Engineer: The target is holo-[acyl-carrier-protein] synthase from Oscillospiraceae.

Target sequence: MIQLGFDAAQVSRLEKSMRNPRFCERVFSAQENALIAAKLRPAETAAAHFAAKEALGKALRCGIFGFDLRQAAVLRRPDGSPCFAFSGELAGRMEQLGLTAEVSLSHEGGYAFACVLLQPGR

Starting binder: NDNFSPGQRAELEVGKQRILAAKRRVLAENPDLSRGDRRMIQLMIAFFQRVGEVRVADQIEAVEQALAYLARIDSPDVDALMALLRERRALLRQ

Predicted complex (target, then binder):
Amino acid sequence: MIQLGFDAAQVSRLEKSMRNPRFCERVFSAQENALIAAKLRPAETAAAHFAAKEALGKALRCGIFGFDLRQAAVLRRPDGSPCFAFSGELAGRMEQLGLTAEVSLSHEGGYAFACVLLQPGR
Amino acid sequence: NDNFSPGQRAELEVGKQRILAAKRRVLAENPDLSRGDRRMIQLMIAFFQRVGEVRVADQIEAVEQALAYLARIDSPDVDALMALLRERRALLRQ
């Protein structure tokens, strides 16, 4: 099974939401919050991570209410490229479905974009 | 998956190969593309390389998402890729 998900998130809306630390705690894993806080433009990075979680929900056909967003942590490989680190119930679901998720991120014009490709694992 | 004729399936296959070639041209001939745009284009078009038994409705949705993203990029090579994606959408809808 192969599926594509795409989403865009407005950076200024994320910046407003991030003023409430409970938002960040509910949406981002601890590892993500540390990564976001260390970036030169944290709101841009947060918007990209949020868009990635929305794109994942679209690819899974369940939306962002279909999983704990913190369980789909968006991290960085050594070469700087984004990747998912799945945890908890979502990790079990991905393993049970035999799926992997590739993710790409970009930003332009006050928006962050994410694309997620779901495909069979090895 | 759907009721495409052998001729229509051949047309879809030719269109896929043209889309993959157009993606390669975009990535090779546009050094000004950001790393983010390159990764986005690579991933979106990788979907069409591996569609297999994907539902027609999901294929149409993927074309529409790719067109929406690519419209932000000012490049004749991207315009050519978008034209091929529109042709694919039309074939999928018949």
């Amino acid at each position: 099974m192969i599926q594509l998900g795409f989403d865009a998130a407005q950076v200024s809306r994320l910046e407003k939401s991030m003023r409430n630390p409970r938002f960040c705690e509910r949406v981002f894993s601890a590892q993500e919050n540390a990564l976001i806080a260390a970036k030169l433009r944290p709101a841009e990075t947060a918007a990209a991570h949020f868009a990635a979680k929305e794109a994942l929900g679209k690819a899974l056909r369940c939306g962002i209410f279909g999983f704990d967003l913190r369980q789909a942590a968006v991290l960085r490989r050594p070469d700087g490229s984004p990747c998912f680190a799945f945890s908890g119930e979502l990790a079990g679901r991905m393993e049970q479905l035999g799926l992997t998720a590739e993710v790409s991120l970009s930003h332009e014009g006050g928006y962050a974009f994410a694309c997620v490709l779901l495909q069979p694992g090895r | 998956n759907d009721n495409f004729s052998p001729g229509q399936r051949a047309e879809l296959e030719v269109g896929k190969q043209r889309i993959l070639a157009a993606k390669r041209r975009v990535l090779a001939e546009n050094p000004d593309l950001s790393r983010g745009d390159r990764r986005m284009i690579q991933l979106m078009i990788a979907f069409f390389q591996r569609v297999g038994e994907v539902r027609v409705a999901d294929q149409i949705e993927a074309v529409e998402q790719a067109l929406a993203y690519l419209a932000r990029i000012d490049s004749p090579d991207v315009d050519a890729l978008m034209a091929l994606l529109r042709e694919r959408r039309a074939l999928l809808r018949q």

Analyst: All structures and binding effects here are computed, not measured.

Engineer: The first design makes the binder swaps R50L, D58V and E61V. R50 rests on target I2, D58 hydrogen-bonds to target Q3 and pairs with target R61, and E61 grazes that arginine. True or false: it is predicted to bind less tightly than the start.

Analyst: True, far less tightly, and no reliable binding pose emerges. Removing both acids beside target R61 is a plausible cause. The start remains the incumbent.

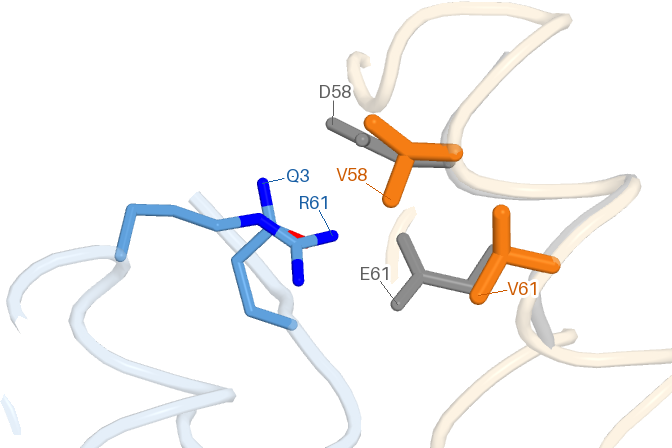
D58V and E61V overlaid on the earlier pose near target Q3 and R61, with old side chains gray, new ones orange and target residues blue. The close-ups each come from a single predicted structure, whose polar contacts are dashed; the text goes by what most predictions agree on, which may be fewer bonds.

Engineer: Next come M40Y and D58Y. Binder M40 nestles among target F6, S104, L105, F113, A114 and C115, while D58 holds target Q3 and R61. Gain, loss or neutral?

Analyst: A large predicted loss, with no dependable placement. Tyrosine may be too bulky at 40, and at 58 it removes a charge.

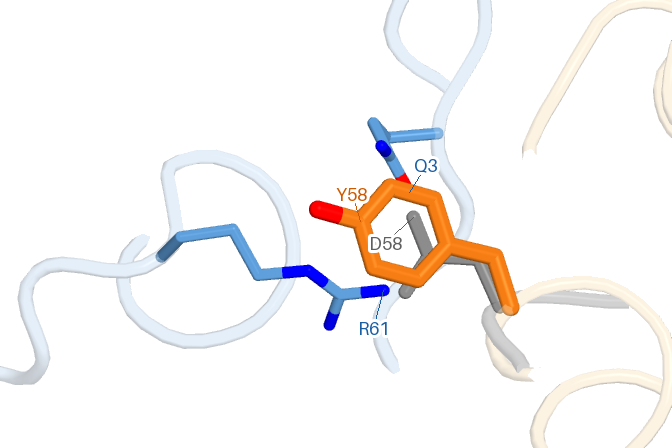
D58Y overlaid on the earlier pose, beside target Q3 and R61.

Engineer: Binder A46 just reaches target L117, and F47 lies across target I2, Q3, L4 and L117. Verdict on A46R with F47Y?

Analyst: Beneficial, by prediction, so this becomes the incumbent. R46 lies against target L117 and forms a salt bridge with target E102, while Y47 keeps the old ring's partners. Binder R39 also gains a backbone hydrogen bond with target S104. Arginine's greasy stem and charged tip seem suited to this mixed patch, though either swap could contribute.

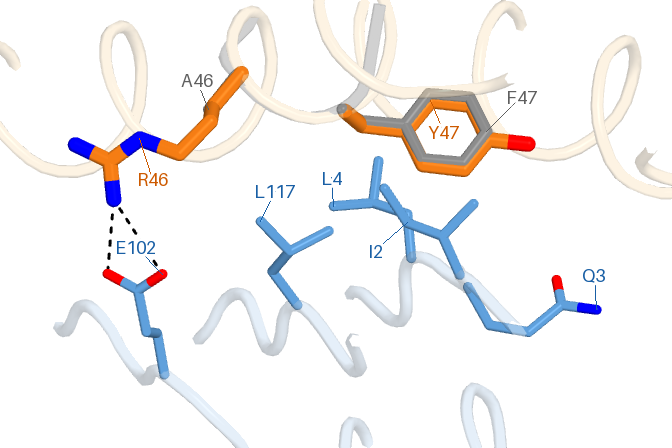
A46R and F47Y with target I2, Q3, L4, E102 and L117.

Engineer: Binder D37 hydrogen-bonds to target S106 near the like-charged E108, V54 brushes target I2 and Q3, and A62 sits on target L4. After D37L, V54M and A62W, is binding more or less avid?

Analyst: Much less avid, as modelled. M54 meets target I2 and W62 stays on target L4, but L37 cannot keep the hydrogen bond, and binder R39 loses its bond with target S104. The large tryptophan may also shift how the helices sit.

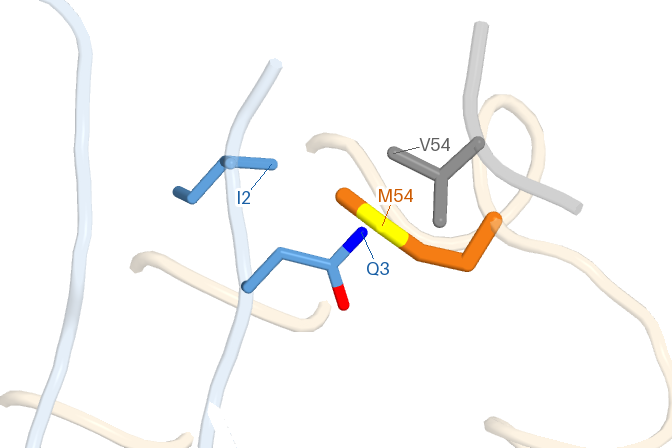
V54M beside target I2 and Q3.

Engineer: Now M40Q, G52N and R72E. M40 occupies the patch around target F6 and C115, G52 skims target I2, and R72 leans on target F113 and pairs with target E108. True or false: predicted binding weakens.

Analyst: True, sharply, leaving no trustworthy pose. A polar amide probably suits that largely hydrophobic patch poorly, and E72 would face another acid.

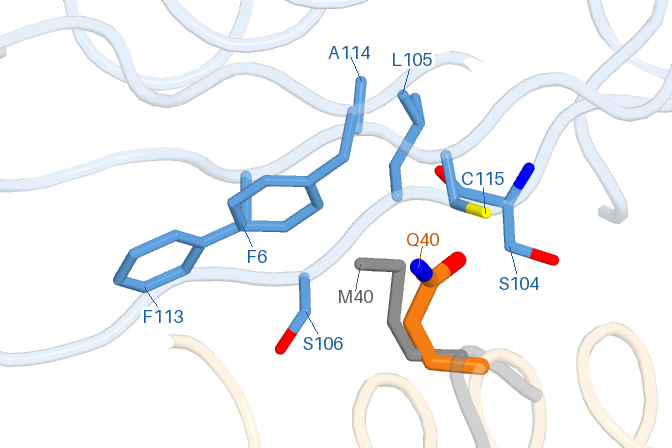
M40Q overlaid on the earlier pose, among target F6, S104, F113 and C115.

Engineer: Binder L43 contacts target E102, V103, S104, C115 and L117. R46 pairs with target E102, and Y47 covers target I2 through L4 and L117. How would you label L43H, R46Q and Y47F: gain, loss or neutral?

Analyst: A predicted loss. H43 hydrogen-bonds to target E102 and S104 but leaves C115. Q46 keeps target L117 without the salt bridge, and F47 retains the ring contacts. The new hydrogen bonds apparently fail to repay the lost charge pairing and hydrophobic fit.

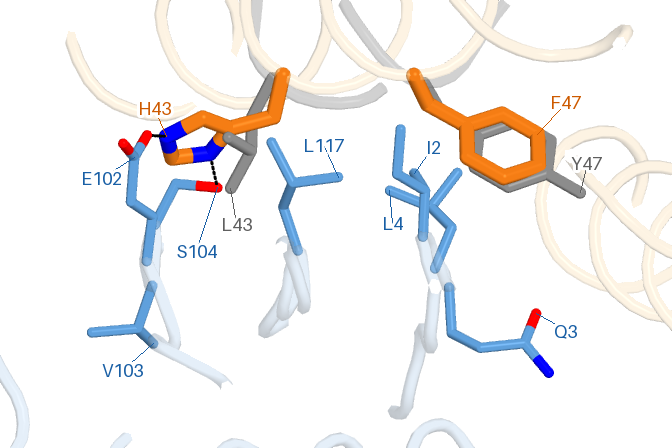
L43H and Y47F with target I2, L4, E102, S104 and L117.

Engineer: On the binder's third helix, D58 engages target Q3 and R61, A62 touches target L4, and Q65 lies against target F6. Verdict on D58N, A62S and Q65K?

Analyst: Strongly detrimental in the prediction. N58 hydrogen-bonds to both partners but has no salt bridge, S62 hardly reaches target L4, and K65 stays on target F6. Making this helix more positive near target R61 and K58 may be the cost.

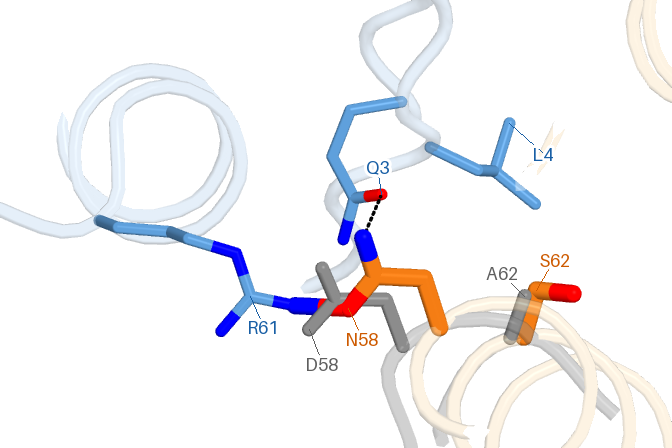
D58N and A62S near target Q3, L4 and R61.

Engineer: Take M40D, V54A and D58P. M40 sits by target F6 and C115, V54 grazes target I2 and Q3, and D58 holds target Q3 and R61. More or less avid?

Analyst: Far less, the prediction suggests, and the binder finds no settled position. Burying an acid is generally costly, and proline could disturb the third helix while removing its salt bridge.

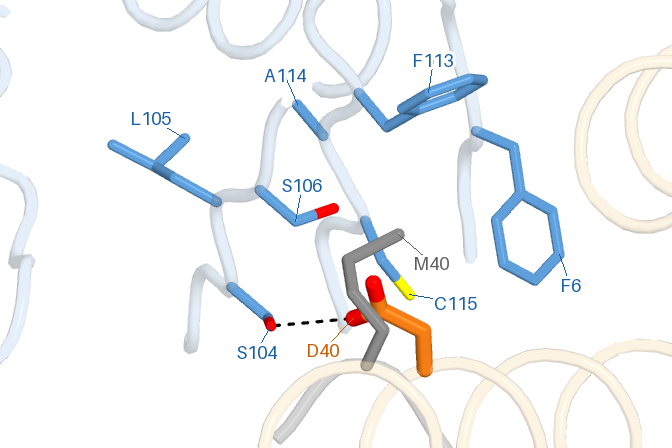
M40D among target F6, S104, F113 and C115.

Engineer: L43N and D58E replace the leucine spanning target E102 to S104, C115 and L117, and the aspartate at target Q3 and R61. True or false: this design binds less tightly than the incumbent.

Analyst: True, it is expected to bind less tightly. N43 hydrogen-bonds to target S104 and the C115 backbone but gives up L117. E58 keeps target Q3 yet misses the salt bridge. Side-chain length may therefore matter at 58, and polar bonds again seem a poor substitute for leucine at 43.

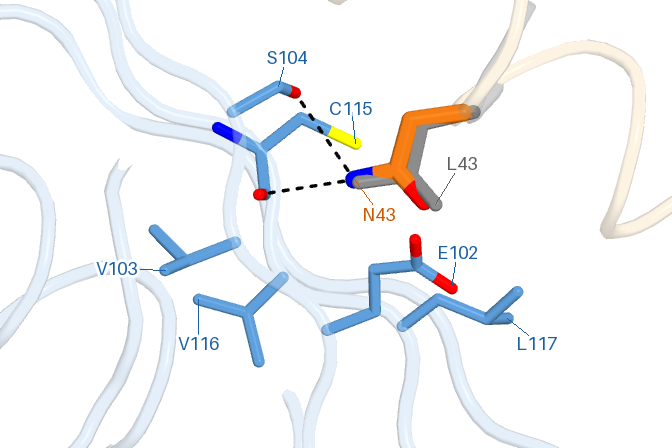
L43N with target E102, S104, C115 and L117.

Engineer: Binder G36 lightly touches target L105 and S106, and G52 skims target I2. Is G36F with G52R a gain, a loss or neutral?

Analyst: A large computed loss. F36 presses against both target neighbours, while R52 finds no lasting partner. Binder R39 loses target S81 and S104, and M40 loses target L105, so the ring may wedge this end of the second helix away.

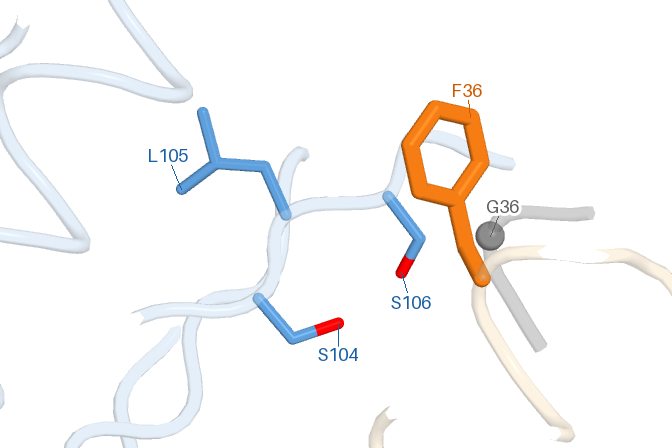
G36F beside target S104, L105 and S106.

Engineer: Binder V51 rests on target I2, E61 pairs with target R61, and A62 meets target L4. Verdict on V51L, E61L and A62K?

Analyst: Predicted to be very detrimental, with no convincing pose. Removing an acid and adding a lysine near the target's arginine plausibly spoils the charge match.

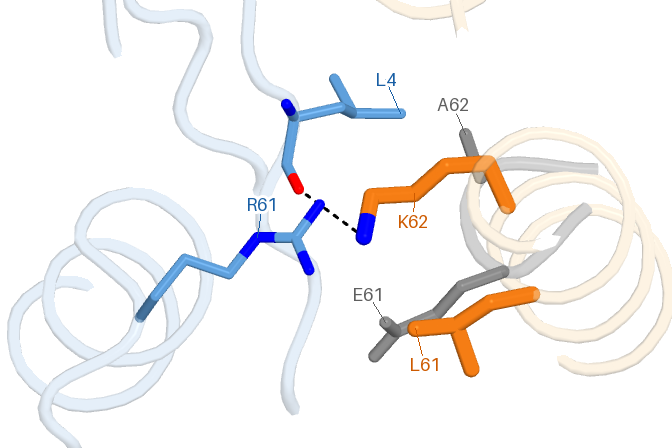
A62K and E61L with target L4 and R61.

Engineer: Binder R39 touches target S81 and shares a backbone hydrogen bond with target S104, while Q65 lies on target F6. After R39I and Q65I, is binding more or less avid?

Analyst: Much less avid, as computed. I39 only grazes target S104, although I65 keeps target F6. Binder M40 and L43 also lose some packing. Isoleucine branches close to the backbone and may fit these helical sites worse than long, flexible polar residues.

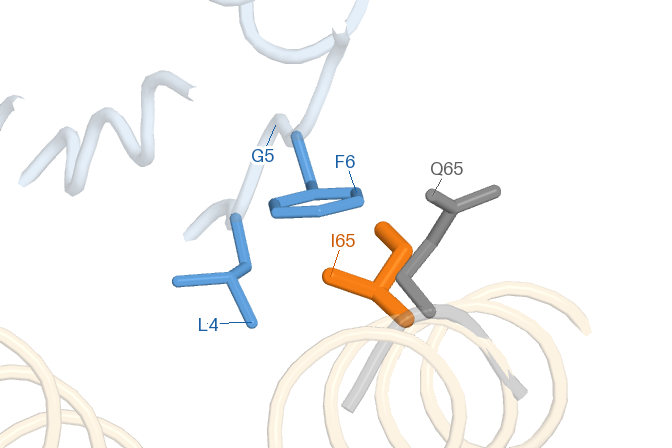
Q65I near target L4, G5 and F6.

Engineer: Next are K23M, M40V and R50K. K23, on the first helix, has no stable target contact. M40 spreads over the patch around target F6 and C115, and R50 now pairs with target E102 and hydrogen-bonds to target Q119. True or false: binding weakens.

Analyst: False; it is predicted to tighten, and this design becomes the incumbent. V40 touches just target F6 and C115, K50 rests on target I2, and M23 still lacks a steady partner. Binder G36 gains a backbone hydrogen bond with target S104, and R39 now pairs with target E102. A smaller hydrophobic residue may let the helix settle better, but no swap is isolated.

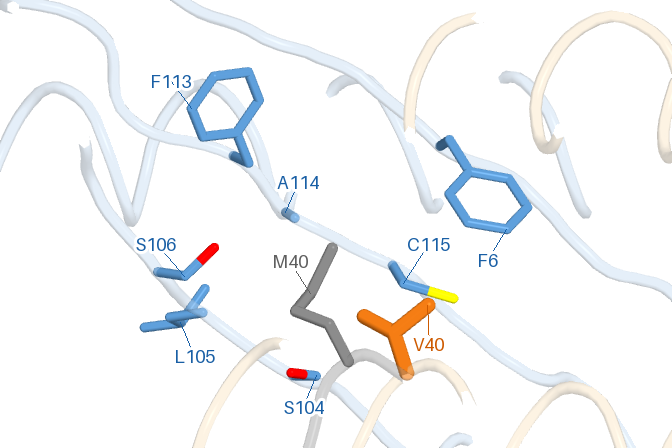
M40V among target F6, S104, F113 and C115.

Engineer: Binder M44 contacts target F6, and Y47 covers target I2, Q3, L4 and L117. Label M44N with Y47W as gain, loss or neutral.

Analyst: A large modelled loss. N44 only brushes target L4, F6 and C115, while W47 keeps the same partners. Lost hydrophobic contact at 44 is a likely factor; the contacts do not show whether tryptophan also hurts.

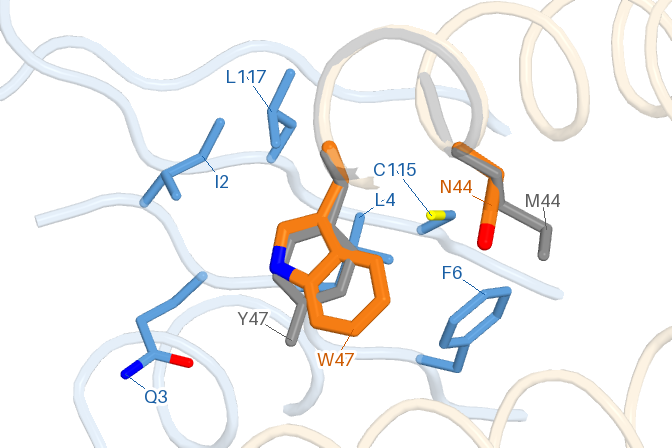
Y47W and M44N with target I2, Q3, L4, F6, C115 and L117.

Engineer: Binder D37 now skims target S106, V40 sits on target F6 and C115, and A62 grazes target L4, F6 and R61. Verdict on D37N, V40F and A62E?

Analyst: Detrimental, by prediction. N37 and F40 keep the same neighbours, and E62 adds a hydrogen bond to the target's L4 backbone and a salt bridge with its R61. However, binder G36 loses target S104, M44 loses target F6, and Y47 loses target Q3. Bulk at 40 may displace the second helix enough to outweigh the additions.

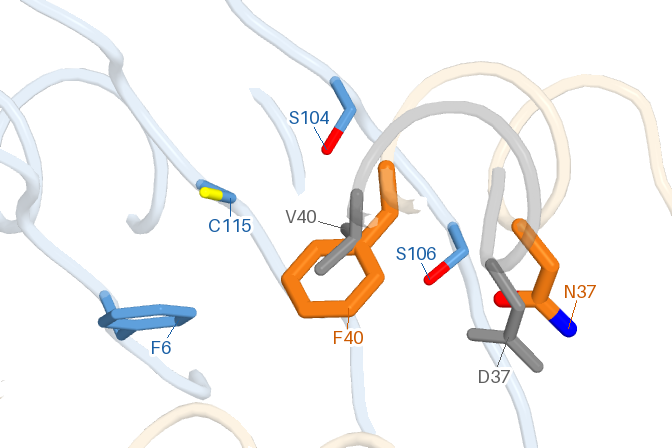
V40F and D37N near target F6, S104, S106 and C115.

Engineer: Binder D58 holds target Q3 and R61, while Q65 hydrogen-bonds to the target's F6 backbone and lies against its F6 and K58. More or less avid after D58T and Q65L?

Analyst: Far less avid in the prediction, without a credible pose. Threonine lacks the charge and leucine's side chain cannot hydrogen-bond, so the third helix probably loses its polar anchors.

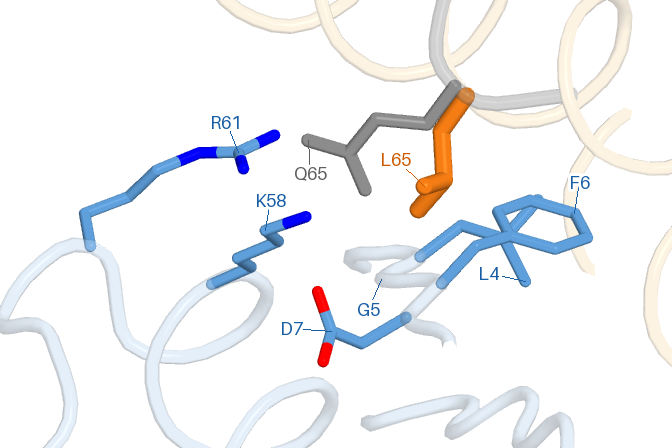
Q65L overlaid on the earlier pose, near target L4, F6, K58 and R61.

Engineer: Consider R39H, Y47D and R72G. R39 pairs with target E102, Y47 covers the patch around target L4 and L117, and R72 engages target S106, E108 and F113. True or false: this binds less tightly than the incumbent.

Analyst: True, by a wide predicted margin, and its placement is uncertain. It likely forfeits both arginines' salt bridges while putting an acid on a hydrophobic surface.

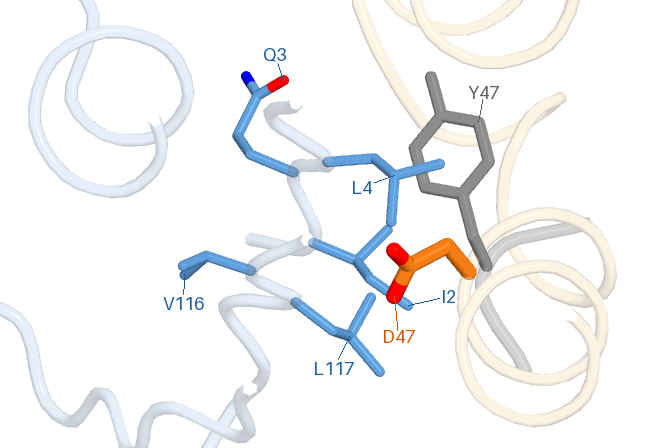
Y47D overlaid on the earlier pose, with target I2, Q3, L4 and L117.

Engineer: Which design is best overall?

Analyst: The one carrying A46R and F47Y together with K23M, M40V and R50K. It is predicted to bind far better than the start, with a confidently modelled interface.

Final sequence: NDNFSPGQRAELEVGKQRILAAMRRVLAENPDLSRGDRRVIQLMIRYFQKVGEVRVADQIEAVEQALAYLARIDSPDVDALMALLRERRALLRQ

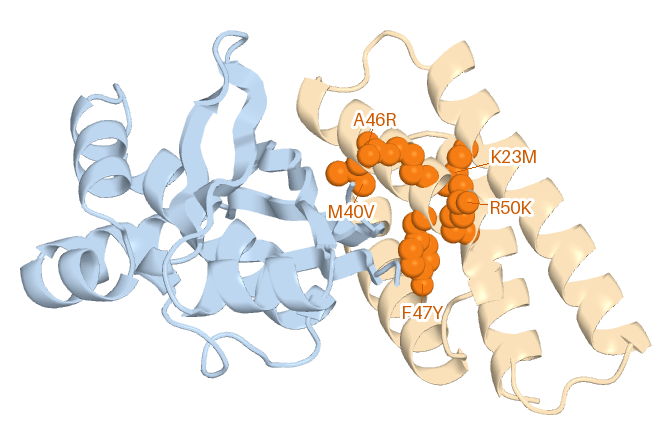
The whole final complex, with the target pale blue, the binder pale orange and side chains that differ from the start as orange spheres.

Engineer: What does this target want from a binder?

Analyst: Since the swaps come in groups, each preference is an inference. The predictions favor a hydrophobic second-helix face against the target's strands: compact V40 on target F6 and C115, L43 on target C115 and L117, M44 on target F6, and an aromatic Y47 across target I2 to L4. From the third helix, Y69 covers target F6 and F113.

Around that core they favor matched charges and hydrogen bonds: binder R39 and R46 at target E102, R72 at target E108, Q65 at the target's F6 backbone, and a short acid, D58, at target Q3 and R61. Every design replacing that aspartate is predicted to bind worse.

They disfavor bulk at binder positions 36, 40 and 62, polar replacements at 40, 43 and 44, an acid at 47, and added positive charge near target R61. Extra hydrogen bonds do not appear to pay when they cost the core its fit.